Q: The target is flagellar protein FliT from Pseudoalteromonas: MMNKQQTDQKIQTLLQAMAKAIEEQQWQHIRHFDQQLMQILNEAKLAPWYPSWQSRVSELKGEYSHFLALINAQKNELQTRMQQHQKDRDGIIAYKQFTDGAR

The starting antibody Fv is: VH: EVQLVESGGGLVKPGGSLKLSCAASGFTFSSFWMSWVRQTPEKRLEWVAMINQDGSSTYYPDSVKGRFTISRDNAKNTLYLQMSSLRSEDTAMYYCARESVFRSLNYWGQGTLVTVSA VL: DIQMTQSPASQSASLGESVTITCLASQTIRMSLAWYQQKPGKSPQLLIYAANGLQDGVPSRFSGSGSGTKFSFKISSLQAEDFVSYYCQQYRGNISTFGGGTKLEIK

This is the structural model for those sequences.
């Protein structure tokens, strides 16, 4: 069983990996790292040092909230770009129909 | 409550050496990557060094590589920057900074001034 | 190294106006961009991370956008305390670089 310092370092490294995956838009990697994070946290809850770790746990919950907000913002931006791409394609189709009709 | 306090700045001649220190408190120092960033008299910000949690990886831009060495002592909650072969263009305010998980710099010290002049 | 070209170097504006500052990266940095504010005599403070993430405690009138090589930072409804300096930073990979800065002055 890892001690408090080893656990905190591993969680921090994993959060860094998740942050990088979010920035690189590597969604399958985000889910993988999230699963690993949950496993480490579940194991840490069983450790005798866990009750003294509540200030750090609160900080980690805040960091996770930032990840969720950023993931949602990126998903909304992607949806907007896809909607604009569809509008652009619809405009091209309408143009072609117009020019074809003139033949 | 996160605090970073730099020290060790001063006046040094070209070719000289200087070692900066940064005392950290209010967080688990050994869990975070740390950086040094300098601000020139022209107000340009330049990142100069980065170190991972246990000091096993360090990174530098070409402008200081081979002349600057970042290190840390996790038992003392202290970050260091050893500077050698100093040049006049190294004159700057040197800041210690804590990296967030996104590698942005979410906490900065007040800085310590290094002046390199004949 | 990835060079960051920040513009404008200085800009005048009035209270209540909106301003936009831009940073161009010499190659893609995806979303690995931060924006900082620096008040005179103080160290920089993080405002925006990951191109569009708002740091805790930062007012919502500050926003960031962009990805890849073009990034924008916007201040809506300028307040008196906003007339200070701003910097972008790319942090993709092991080498980080800052933009040249923008000084915002009240008209």

All structures and outcomes here are computed predictions, not measurements.

With H: and L: marking the antibody's sequentially numbered heavy and light chains, and target residues unprefixed, how do H:E99->H, L:M31->F and L:N52->E fare?

A: The candidate ranks better and becomes the best design so far. In CDR-L1, L:F31 keeps methionine's packing on E23 and extends it to Q25 and Q74. H:H99, like the glutamate before it, makes no steady contact, while L:E52 sits near the like-charged E77. The ring's broader packing may help, but no replacement is tested alone.

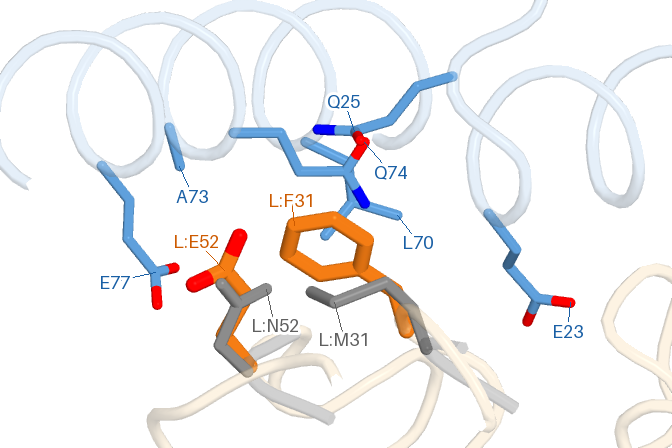
L:M31->F and L:N52->E near E23, Q25, Q74 and E77, with old side chains gray, new ones orange and target residues blue. Throughout, dashed lines are the polar contacts of just the one model drawn; the text counts only contacts that most of the models share.

Q: What about H:V101->L with L:A50->R?

A: This ranks far worse, with no reliable binding pose predicted. In CDR-H3, H:V101 packs against L15, Q16, A19 and F67, while L:A50 lies against E23 and L70. Either site may lack room for a larger side chain.

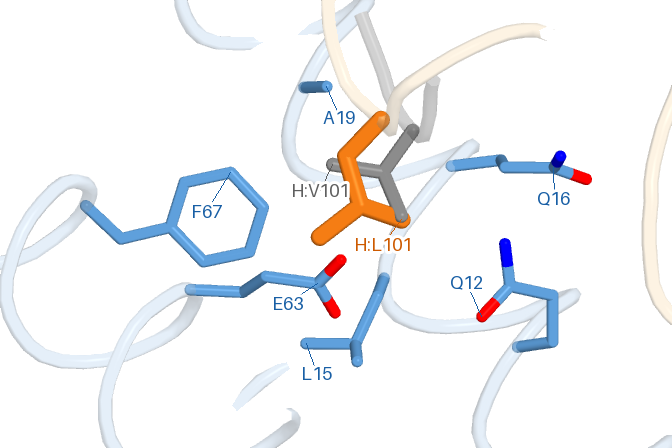
H:V101->L with L15, Q16, A19 and F67.

Q: And L:F31->Y, L:E52->G and L:Y91->T?

A: They rank far worse, and the pose shifts. L:Y31 trades phenylalanine's partners for L70, L:G52 only grazes H66, and L:T91 lacks tyrosine's hydrogen bond and packing with E23. H:F102 also leaves E23, so a loosened hold on that patch may be responsible.

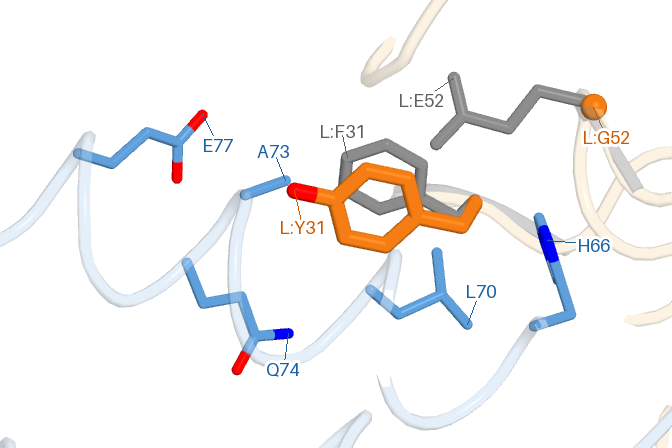
L:F31->Y and L:E52->G near H66, L70, Q74 and E77, with the old binder laid onto the new pose.

Q: How do H:S100->V, L:Y49->F and L:E52->D do?

A: The candidate ranks far worse and has no dependable pose. Beforehand, H:S100 just brushes Q16, framework residue L:Y49 rests on L70, and L:E52 is near E77. The changes are modest, and these contacts don't explain the drop.

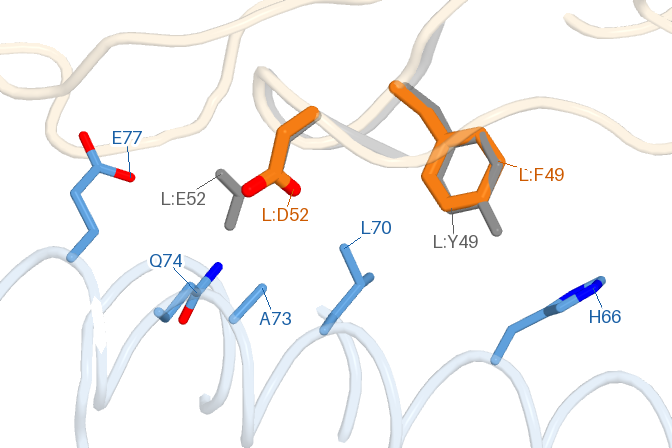
L:Y49->F and L:E52->D near H66, L70 and E77, laid onto the earlier pose.

Q: What comes of H:W33->A, H:F102->G and L:D56->N?

A: A far worse ranking, in a shifted pose. Glycine gives up H:F102's packing on A19, E23, F67 and L70, offering only a backbone hydrogen bond to H66. L:N56 bonds to S58 instead of H66, and H:A33 loses a faint touch on Q16. Uncovering that largely hydrophobic patch is a plausible cost.

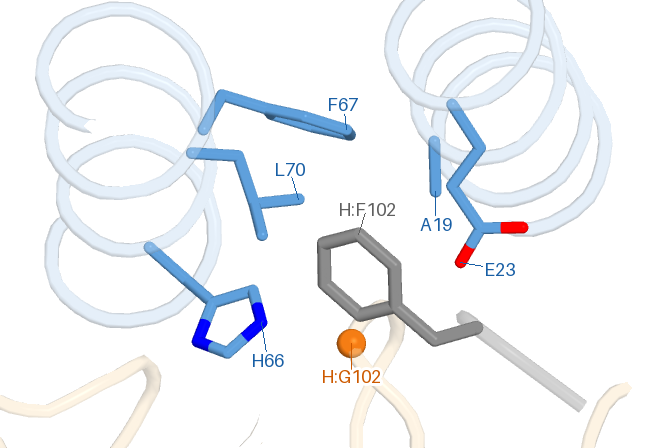
H:F102->G with A19, E23, H66, F67 and L70.

Q: Suppose the replacements are L:F31->V, L:Y49->I and L:Y91->K?

A: That ranks far worse. L:V31 reaches only E23, and L:I49 leaves L70 to skim H66. L:K91 forms no steady contact, although its charge could complement tyrosine's former partner, E23. Losing these rings together probably thins the light chain's packing too much.

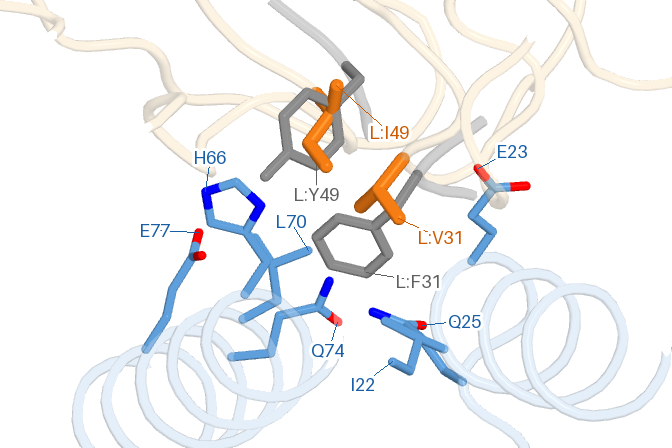
L:F31->V and L:Y49->I near E23, Q25, H66, L70 and Q74.

Q: What about H:S30->R and L:R30->V?

A: The pair ranks far worse, leaving the pose uncertain. H:S30 in CDR-H1 hydrogen-bonds to Q5 and Q9, where arginine may be too bulky. Valine cannot reproduce L:R30's salt bridge to E24 or its hydrogen bond to Q25.

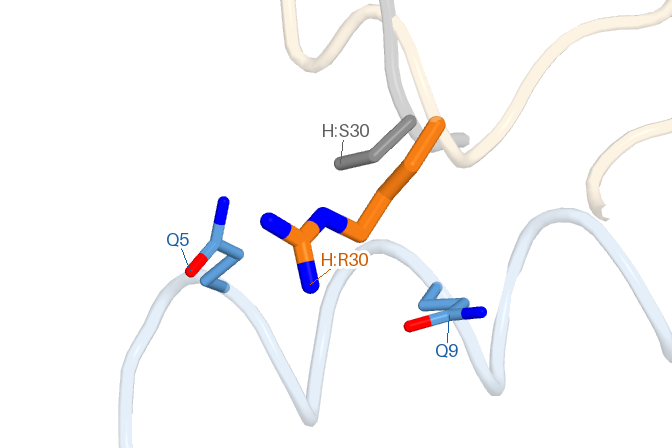
H:S30->R with Q5 and Q9.

Q: And H:F32->T with H:F102->E?

A: Far worse in rank, with no trustworthy pose. Threonine removes the ring lying on Q12. Glutamate would put a negative charge beside E23 and the nonpolar A19, F67 and L70, probably a poor match for both.

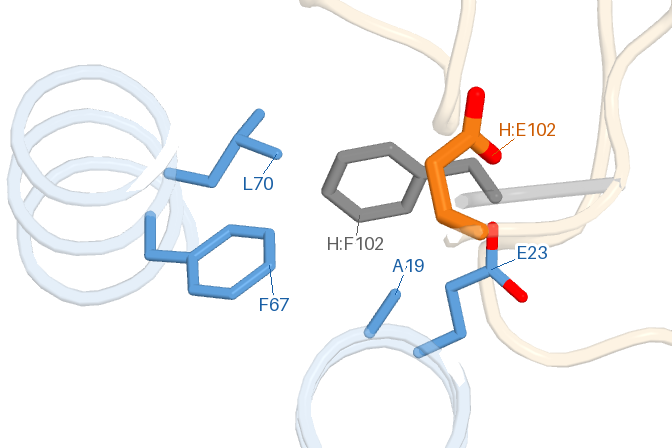
H:F102->E with A19, E23, F67 and L70, laid onto the earlier pose.

Q: How do L:F31->M and L:Y91->T fare?

A: They rank about level, and the best design so far stays. L:M31 keeps the packing on E23, Q25 and Q74 and adds a backbone hydrogen bond to E23. L:T91 hardly reaches E23, while H:R98 gains a salt bridge to E59. Tyrosine's bond to E23 therefore seems dispensable in this setting.

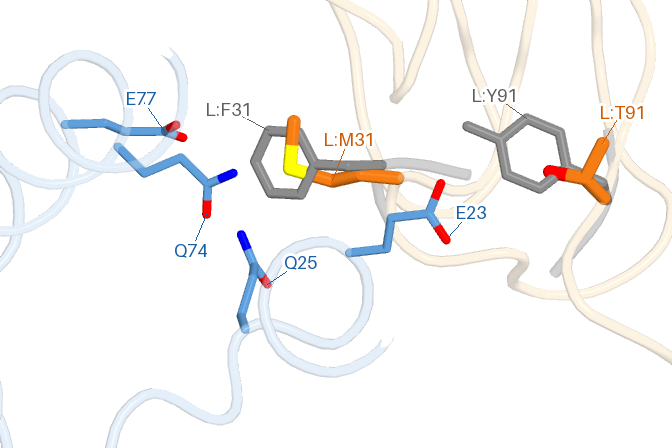
L:F31->M and L:Y91->T near E23, Q25 and Q74.

Q: What about L:F31->M, L:E52->N and L:Y91->S?

A: This candidate ranks worse. L:M31 again bonds to E23's backbone but misses Q74, L:S91 has no steady contact, and H:S30 loses its bond to Q5. L:N52 removes the like charge near E77 and barely meets L70. The difference from the previous candidate could stem from L:N52, L:S91 or both.

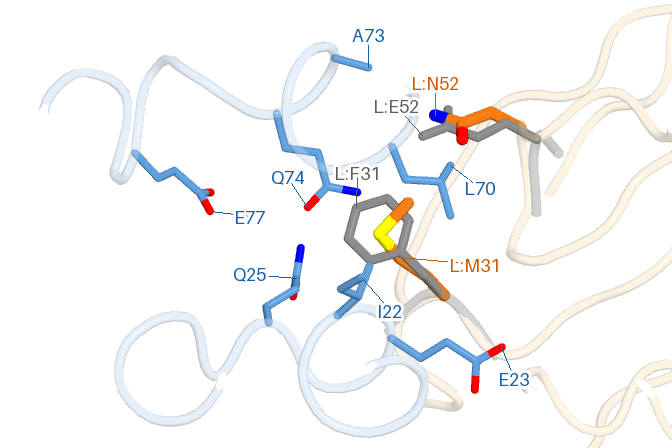
L:F31->M and L:E52->N near E23, Q25, L70, Q74 and E77.

Q: And H:S100->G, L:S32->D and L:Y91->F?

A: These rank far worse, and no pose is convincing. L:S32 and L:Y91 both hydrogen-bond to E23. Aspartate would likely repel that glutamate, and phenylalanine lacks the bonding hydroxyl. Glycine removes only slight contact with Q16 but may loosen CDR-H3.

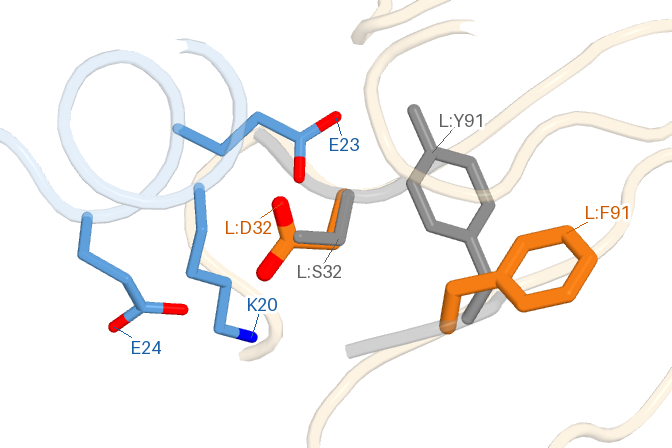
L:S32->D and L:Y91->F near K20, E23 and E24, laid onto the earlier pose.

Q: What happens with H:S100->N, H:F102->Y and H:R103->T?

A: The candidate ranks better and takes over as the best design so far. H:Y102 keeps A19, F67 and L70, exchanges E23 for E63 and H66, and hydrogen-bonds to the backbone of E63 and F67. H:N100 packs on E63, while H:T103, like the arginine, has no steady partner.

The pose shifts, bringing H:T28 and H:S31 against D8 and drawing L:F31 away from Q25. Tyrosine may suit its site by adding a hydroxyl while preserving the ring, though its contribution isn't isolated.

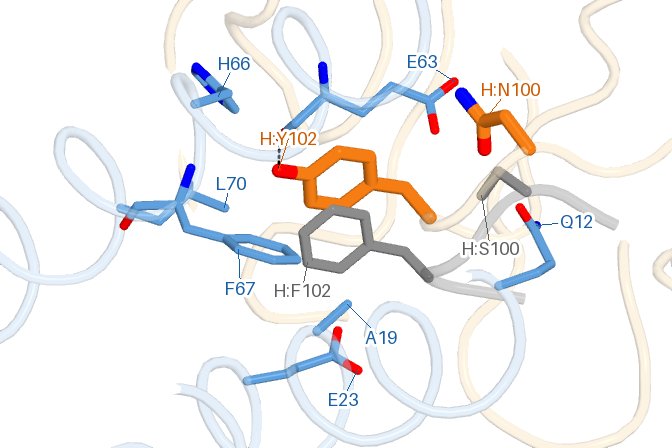
H:F102->Y and H:S100->N with A19, E63, H66, F67 and L70.

Q: How about H:F32->Y and L:F31->L?

A: They rank far worse, without a credible pose. In the best design so far, H:F32 packs on Q12 and R56, and L:F31 on I22, E23 and L70. The added hydroxyl may not fit, or leucine may cover its patch less well.

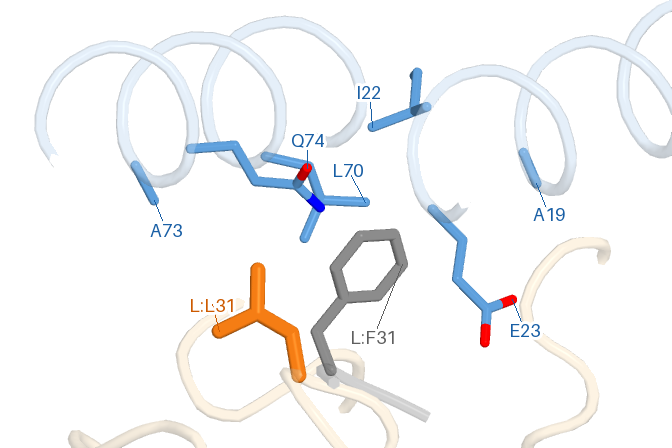
L:F31->L with I22, E23 and L70.

Q: And H:S31->G, H:Y102->V and L:G53->A?

A: The ranking is far worse, and the pose is unresolved. Glycine strips away the H:S31 side chain, which sits among D8, Q9 and Q12. Valine has neither H:Y102's reach nor its hydroxyl, and alanine might disturb L:G53's backbone bond to H66. Any of these could contribute.

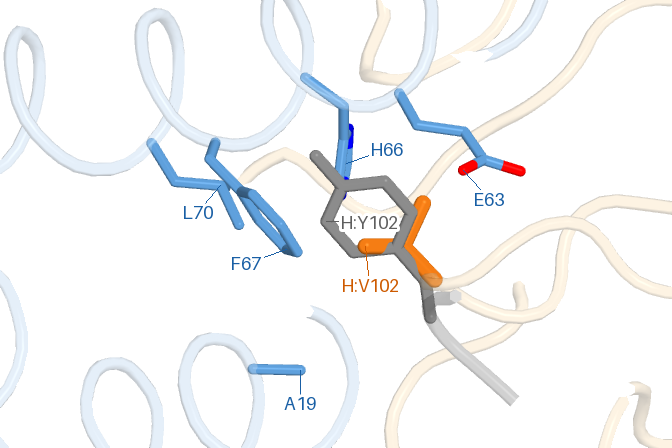
H:Y102->V with A19, E63, H66, F67 and L70.

Q: What do H:N52->K and L:Y91->T give?

A: A candidate that ranks better and is carried forward. Neither position touches the target steadily before or after, and L:G53's bond to H66 disappears, so the contacts don't explain the gain.

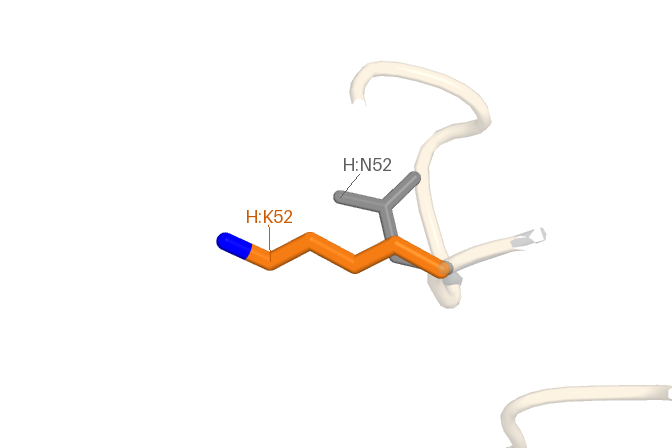
H:N52->K, with no target residue close enough to draw.

Q: Which design is best overall?

A: That last candidate, which ranks far better than the start and has a confidently predicted interface. It carries H:N52->K, H:E99->H, H:S100->N, H:F102->Y, H:R103->T, L:M31->F, L:N52->E and L:Y91->T.

Its sequence is: VH: EVQLVESGGGLVKPGGSLKLSCAASGFTFSSFWMSWVRQTPEKRLEWVAMIKQDGSSTYYPDSVKGRFTISRDNAKNTLYLQMSSLRSEDTAMYYCARHNVYTSLNYWGQGTLVTVSA VL: DIQMTQSPASQSASLGESVTITCLASQTIRFSLAWYQQKPGKSPQLLIYAAEGLQDGVPSRFSGSGSGTKFSFKISSLQAEDFVSYYCQQTRGNISTFGGGTKLEIK

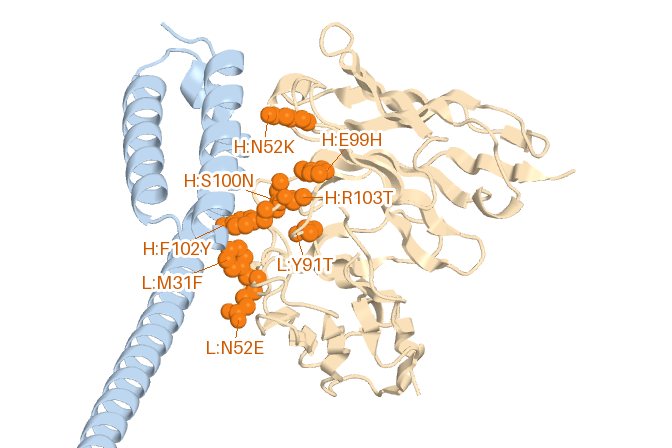
The whole final complex, with the target pale blue, the binder pale orange and side chains that differ from the start as orange spheres.

Q: What does this target want from a binder?

A: The predictions favor a compact hydrophobic H:V101 against L15 and F67, beside an aromatic H:Y102 that covers A19, H66, F67 and L70 and bonds to E63's backbone. Small polar H:S30 and H:S31 suit Q9 and D8, with the H:F32 ring on Q12 and R56.

Acidic residues are met by donors and positive charges: L:S32 and L:R30 at E23, L:R92 at E24, and H:R98 and H:N106 at E59. L:F31 packs on I22, E23 and L70, though methionine is tolerated there in the earlier pose, and L:Y49 rests on H66.

Since replacements come in groups, the cautions are inferences. The predictions argue against removing the ring at H:Y102, placing acids beside E23, enlarging H:V101 and L:A50 together, or stripping several light-chain rings at once.